Minibinder variants against an enoyl-CoA hydratase/isomerase family protein

The starting design is a 68-residue minibinder that lays one strand and two helices against its target, an enoyl-CoA hydratase/isomerase family protein from Actinomycetota.

Target sequence: MAECPRDTGRLMADALERTSPVLIAAMHGHVVGGGLVIGAACDLRIATDDVSFSIPEVDLGIPLAWGGIPRLVREIGPALTKELVMTCRPFGAEEALASGFLNRIVPAAELDAAVDELAEAVASRPRGAVLATKRHVNAVTDQMVGTGRSWSDADGLTSALRDPEGQASRKAYMERMQAKKRAKKK

Starting design: VVIDLDIESDPNPEITYPIVGKIDDEESRRDIREIIEHIRALLREDDLTPQQRRLLQSLLRAFEEILQ

Backbone model:
């Protein structure tokens, strides 16, 4: 899809998804918005038991982009995707595991070892068969919930940018910043 | 390849999670270069949040290190 600059993030996430190496996301601390989308574009996901996820884009008056919506729907289903994106509420490792987003959770001290173990388990297998599996799973997944059509992301962003409530929220934020600047100059 | 996703940290606070894999075939290296090009294109946009910028810079470093 040869579209506007707003597609660049989706194309980056698509490139992560189709890269020949298997990608493992090691998730810890706070994984927010774009970081969660990058994690969703990886093949495998391990997190620490104290990780915090959130998707704050709606608070900023925009929908989640970079192909995040279809990737979340693939992993956790549409109802939970709607809740997490619409409410911006934080969610933890147990919920992410139970919903299917994570392969595994581990104590923070064990993250490096767990990631290395998973990486070695994959790397010890014939490379051709692993790659064929990744490509086959991705092809089937794309037939179920595709990311190659950016019309849902681009249309959503365009509609949000035209929405008076979103514009007002951004305007109010900018006015608060301007007021702070004028107060400082005195 | 392991991608460390902790965007709360300051730039370069955690070097304990660099992605180091055996990427010595040309198909994989070409694919990694493609990812790098997309990240660089995204970093040139002026509408990134500070968090998004830090995330992409960290990701870029990880993939560049893989090609070293």
């Amino acid at each position: 899809m040869a579209e506007c600059p707003r597609d660049t993030g989706r194309l980056m996430a698509d490139a992560l998804e189709r890269t020949s190496p298997v990608l493992i996301a090691a998730m810890h601390g706070h994984v927010v918005g774009g970081g969660l989308v990058i994690g969703a574009a990886c093949d495998l996901r391990i997190a620490t038991d104290d990780v915090s996820f959130s998707i704050p884009e709606v608070d900023l008056g925009i929908p989640l982009a970079w192909g995040g919506i279809p990737r979340l729907v693939r992993e956790i289903g549409p109802a939970l995707t709607k809740e997490l994106v619409m409410t911006c509420r934080p969610f933890g490792a147990e919920e992410a595991l139970a919903s299917g987003f994570l392969n595994r959770i581990v104590p923070a001290a064990e993250l490096d070892a767990a990631v290395d173990e998973l990486a070695e388990a994959v790397a010890s297998r014939p490379r051709g068969a692993v790659l064929a599996t990744k490509r086959h799973v991705n092809a089937v997944t794309d037939q179920m919930v595709g990311t190659g059509r950016s019309w849902s992301d681009a249309d959503g962003l365009t509609s949000a940018l035209r929405d008076p409530e979103g514009q007002a929220s951004r305007k109010a934020y900018m006015e608060r910043m301007q007021a702070k600047k004028r107060a400082k100059k005195k | 390849v392991v991608i460390d996703l902790d965007i709360e940290s300051d730039p370069n606070p955690e070097i304990t999670y660099p992605i180091v894999g055996k990427i010595d075939d040309e198909e994989s290296r070409r694919d990694i270069r493609e990812i790098i090009e997309h990240i660089r294109a995204l970093l040139r946009e002026d509408d990134l949040t500070p968090q998004q910028r830090r995330l992409l810079q960290s990701l870029l470093r990880a993939f560049e290190e893989i090609l070293q």

The binder's first strand pairs with a target strand through backbone hydrogen bonds to Val22, Ile24 and Ala26. Its helices rest mostly nonpolar side chains on the target's Met12, Leu16, Ile38 and Trp66, while its acidic residues form salt bridges with the target's Arg18, Arg127 and Arg135. All structures and binding effects here are computed, not measured.

Step 1. I7M is predicted to leave binding about the same. In the binder's first strand, Ile7 only grazes the target's His30 and Val32, whereas methionine settles against Val32. Binder Pro18 also gains contact with target Val115, but the extra packing brings no clear benefit, and Ile7 stays.

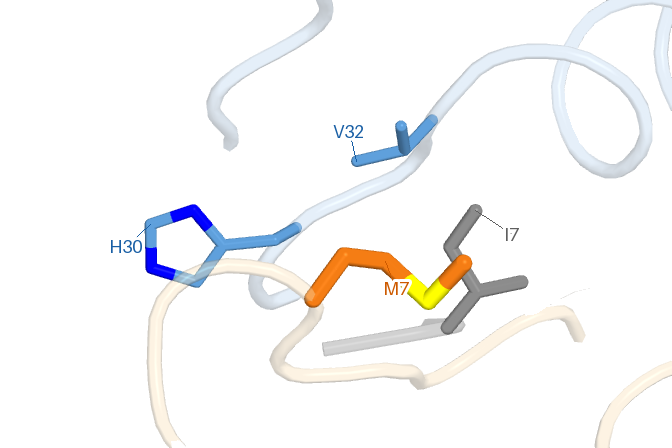
I7M near target His30 and Val32, with the old binder laid onto the new pose, the old side chain gray, the new one orange and target residues blue. Here and below, any dashes link polar atoms that lie close in one sampled model; the text goes by what most predictions agree on, which may be fewer bonds.

Step 2. E8N is predicted to boost binding. Glu8, in the same binder strand, hardly reaches the target's Gly29 and His30, while the shorter, neutral asparagine lies against target His28 and hydrogen-bonds to it. Binder Ile7 adds a backbone hydrogen bond to His28 and contact with target Val31, and binder Val2 meets target Ala123. The gain may come from this extended strand pairing. E8N enters the parent sequence.

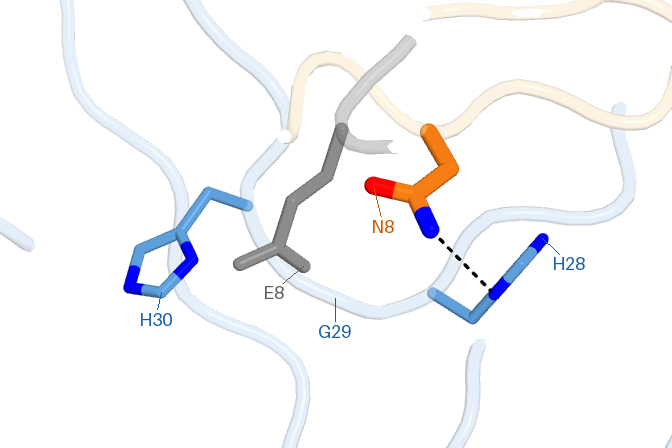
E8N with target His28, Gly29 and His30, the old binder superposed on the new pose.

Step 3. D4I is expected to enhance affinity. Asp4, in the binder's first strand, touches target Val115 but holds its negative charge near target Asp116. Isoleucine removes that charge and contacts both Val115 and target Ala119, so less repulsion and better nonpolar packing could each contribute. Binder Ser9 trades contact with target Val31 for a hydrogen bond to the target's His30 backbone, and binder Val20 reaches target Glu120. The mutation is carried forward.

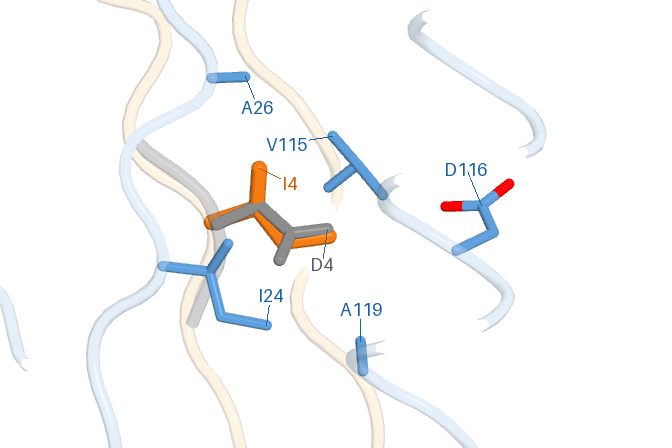
D4I among target Ile24, Ala26, Val115, Asp116 and Ala119.

Step 4. With L48F, predicted binding is essentially unchanged. The binder's loop residue Leu48 skims target Trp66 and Arg170, and phenylalanine makes fuller contact with Trp66. Binder Ile39 and Leu56 pick up target Met12, but binder Gln52 loses Trp66, so the changes may offset each other. Leu48 remains.

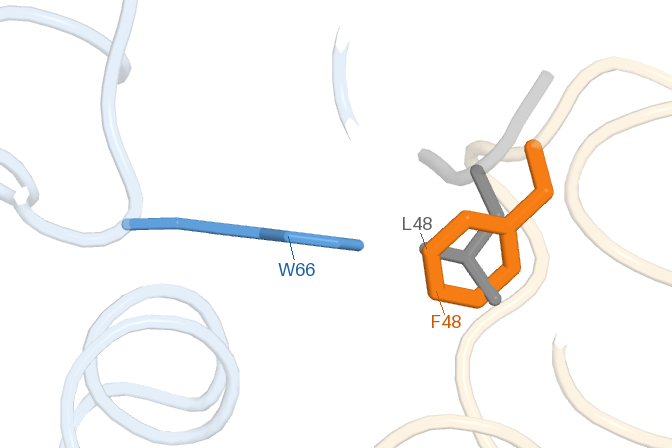
L48F beside target Trp66.

Step 5. L56K is predicted to destabilize the complex severely. Both side chains reach target Trp66 from the binder's second helix, but lysine brings a charge into a largely nonpolar patch, where shedding its water is probably costly. Binder Gln52 and Leu55 lose target Trp66 and Ile38, respectively, and new contacts from the first helix to target Met12 and Thr8 apparently cannot compensate. The parent sequence keeps Leu56.

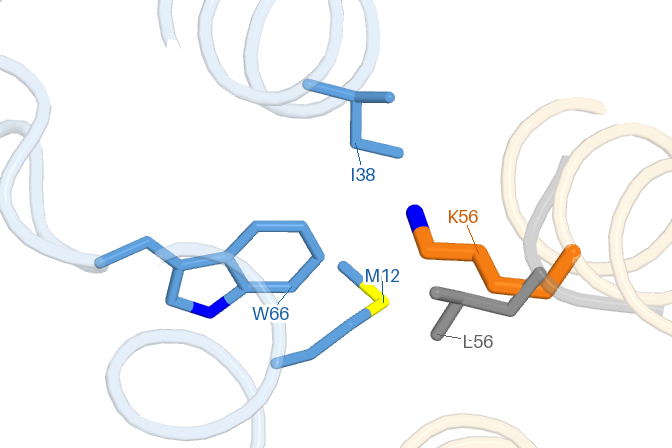
L56K with target Met12, Ile38 and Trp66.

Step 6. D6P is expected to have little effect on affinity. Asp6, in the binder's first strand, rests on target His28 and hydrogen-bonds to it, while proline only brushes His28 and target Ala26. Binder Leu5 also loses target Cys42. These contacts seem dispensable, but the mutation offers no advantage and is set aside.

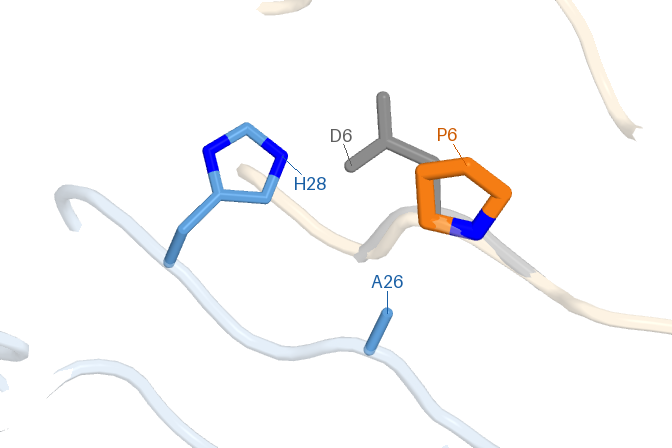
D6P near target Ala26 and His28.

Step 7. The P18R variant is predicted to bind much more tightly. Pro18, in the binder's second strand, has no lasting contact with the target. Arginine lies against target Asp112 and forms salt bridges with it and Asp116, and matching this acidic patch is the likely source of the gain. Elsewhere, binder Asp10 pairs with target Lys184, and binder Ile15 meets target Ile38. The improvement comes even though binder Asp6 now sits near the like-charged Asp112, binder Asn8 loses its hydrogen bond to target His28, and the first strand gives up some packing. P18R joins the parent sequence.

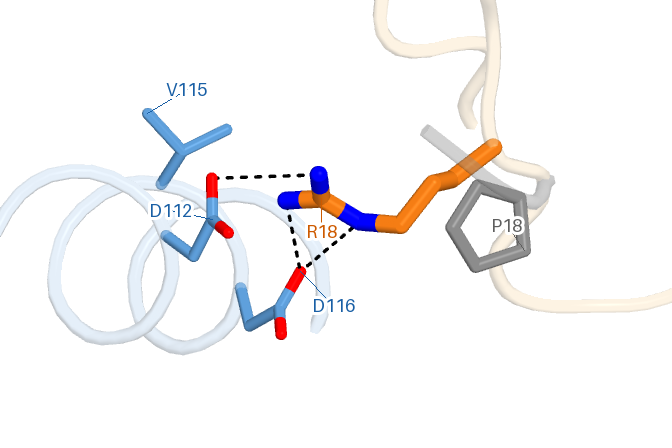
P18R with target Asp112, Val115 and Asp116.

Step 8. S28R makes no appreciable difference to predicted binding. Ser28, in the binder's first helix, touches target Pro21 and hydrogen-bonds to target Arg127. Arginine keeps the Pro21 contact but replaces the hydrogen bond with a close approach of two positive charges. A new salt bridge from binder Asp24 to Arg127 may balance this. Ser28 is retained.

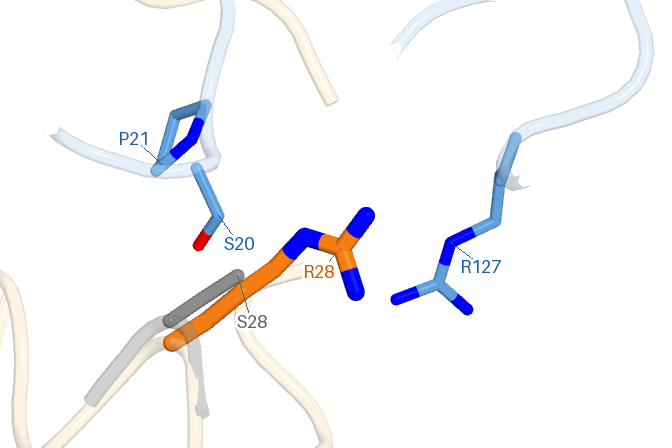
S28R beside target Ser20, Pro21 and Arg127.

Step 9. The D10R variant is expected to bind about as well as the parent sequence. Either residue in this binder loop leans on target His30, but reversing the charge removes the salt bridge to target Lys184. Binder Lys22 and Asp24 gain polar contacts with target Arg127, possibly making up the difference. Asp10 stays.

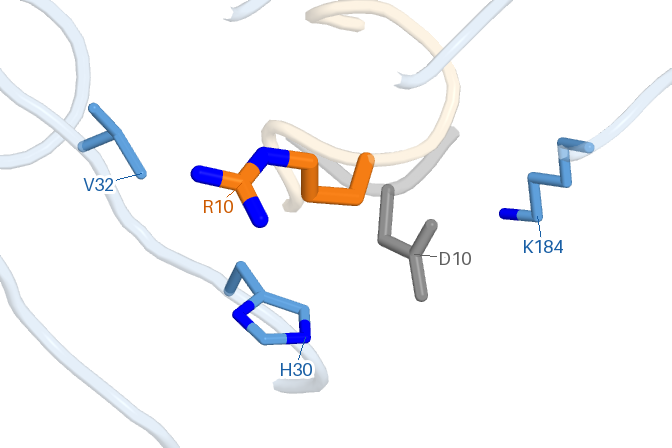
D10R with target His30, Val32 and Lys184.

Step 10. N8E, which restores the starting residue, is predicted neither to boost nor to diminish binding. Glutamate touches target His28 and Gly29 but lacks asparagine's hydrogen bond to the backbone of target His30. Binder Asp10 now bonds to that backbone, while losing target Lys184. The contrast with step 2 suggests that asparagine's advantage depends on context, perhaps because its hydrogen bond to His28 has been absent since step 7. The parent sequence keeps Asn8.

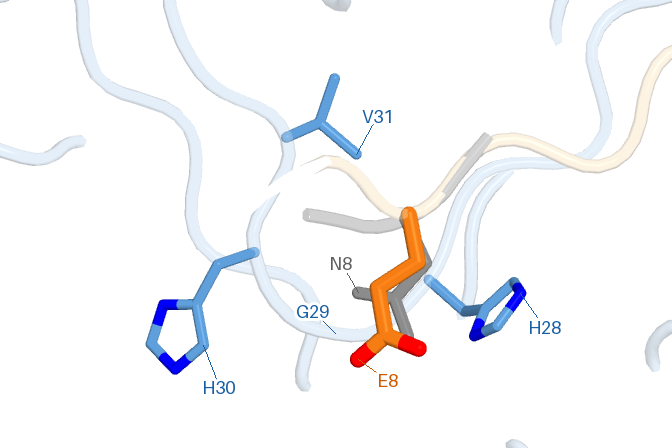
N8E alongside target His28, Gly29, His30 and Val31.

Step 11. E27W leaves the predicted stability of the complex roughly where it is. Glu27, in the binder's first helix, forms a salt bridge with target Arg135, whereas tryptophan merely grazes target Ser20. Binder Asp24 also replaces Asp25 as the salt-bridge partner of target Arg127. The large ring appears to find little to pack against, and it is not adopted.

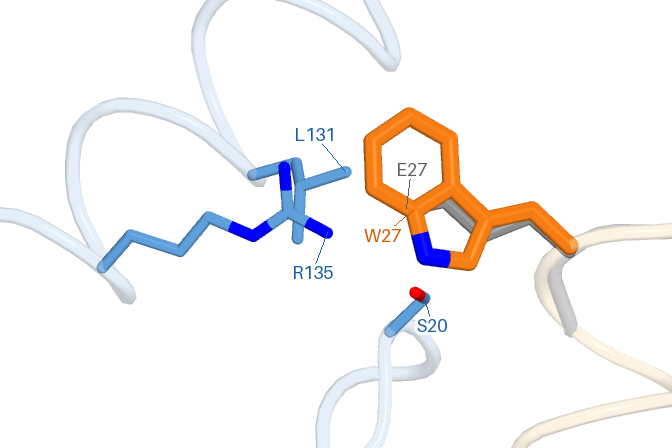
E27W near target Ser20, Leu131 and Arg135.

Step 12. Expected affinity holds steady with E45S. The binder's loop residue Glu45 hydrogen-bonds to target Thr8, and the shorter serine makes no persistent target contact. That bond seems to contribute little, perhaps because water can replace it. Glu45 remains.

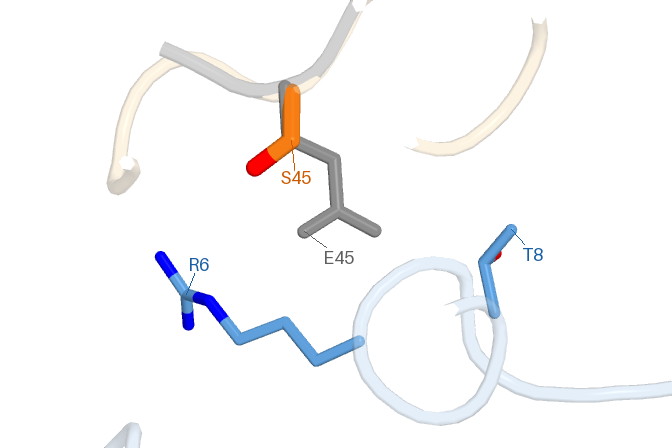
E45S with target Arg6 and Thr8.

Step 13. The I3Y variant is expected to be a weaker binder. In the binder's first strand, tyrosine keeps isoleucine's contacts with target Pro21 and Leu23 and its backbone hydrogen bonds to target Val22 and Ile24. Binder Asp10 loses its salt bridge to target Lys184, but that loss is tolerated in steps 9 and 10, so the contacts do not explain the result. Compact, beta-branched isoleucine may simply suit the strand better, and it stays.

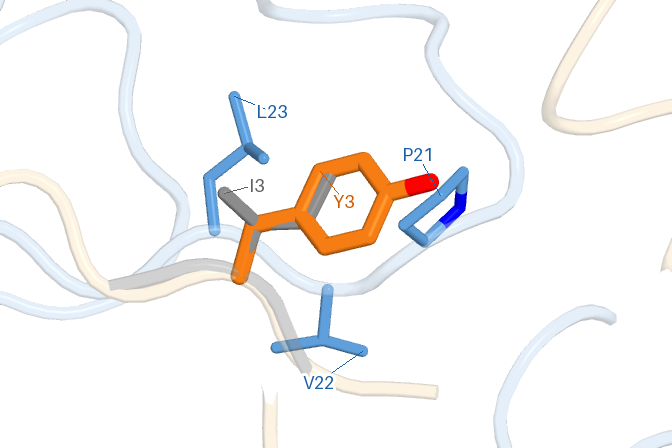
I3Y against target Pro21, Val22 and Leu23.

Step 14. E27Q is predicted to bind much as the parent sequence does. Neutral glutamine gives up the salt bridge and only lightly touches target Arg135 and Ser20, while binder Lys22 and Asp24 engage target Arg127. Together with step 11, this suggests that the Arg135 bridge is minor or readily compensated. The binder keeps Glu27.

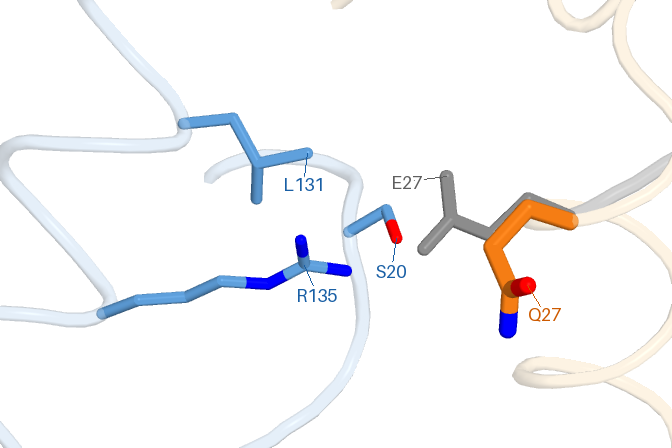
E27Q with target Ser20, Leu131 and Arg135.

Step 15. No clear shift in affinity is expected from H38L. Histidine and leucine both reach from the binder's first helix to target Leu11 and Met12, and they apparently cover this nonpolar surface about equally well. The mutation is not carried forward.

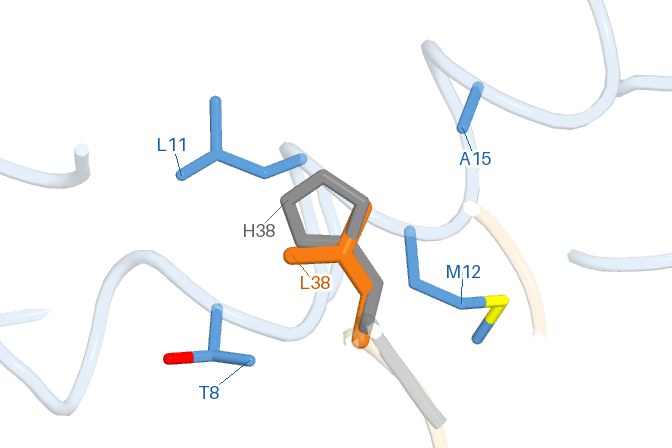
H38L among target Thr8, Leu11, Met12 and Ala15.

Step 16. L42Q is predicted to leave the complex about as stable. Leu42, in the binder's first helix, contacts target Thr8, Gly9 and Trp66, and glutamine keeps the first two while exchanging Trp66 for target Met12. A neutral polar side chain of similar size seems acceptable here, but Leu42 stays.

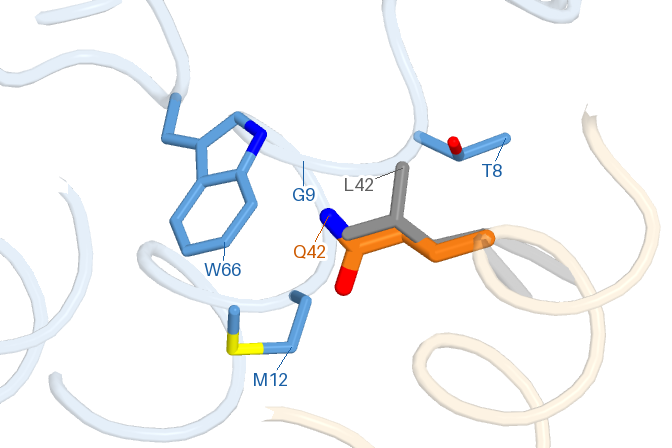
L42Q with target Thr8, Gly9, Met12 and Trp66.

The best design overall carries D4I, E8N and P18R. It is predicted to bind far more tightly than the start, and its interface is modelled with confidence.

Final design: VVIILDINSDPNPEITYRIVGKIDDEESRRDIREIIEHIRALLREDDLTPQQRRLLQSLLRAFEEILQ

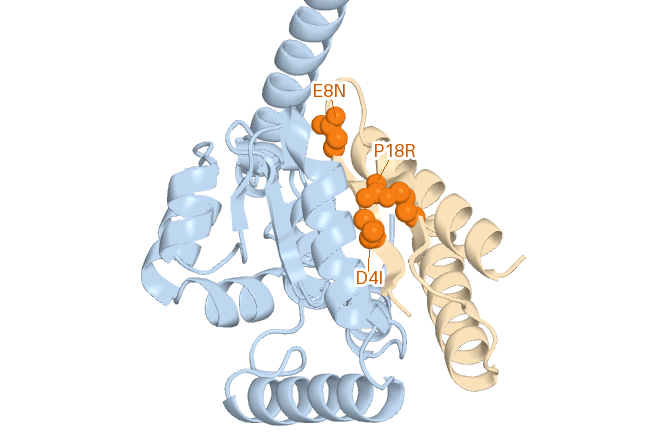
The whole final complex, with the target pale blue, the binder pale orange and side chains that differ from the start as orange spheres.

For this target, the predictions favor a binder strand that pairs along the target backbone from Val22 to His30. On that strand they prefer isoleucine to tyrosine at position 3, and isoleucine to aspartate at position 4, opposite target Val115 and Ala119. Asparagine at binder position 8 helps in one background but is matched by glutamate in another. The largest predicted gain comes from arginine at binder position 18, facing target Asp112 and Asp116.

On the binder's helices, the predictions favor mostly nonpolar side chains over target Met12, Leu16, Ile38 and Trp66, particularly leucine at position 56, where lysine is the clearest thing to avoid. Binder positions 6, 7, 10, 27, 28, 38, 42, 45 and 48 tolerate the mutations tried without improving, so adding or removing a contact does not by itself mean a change in predicted affinity.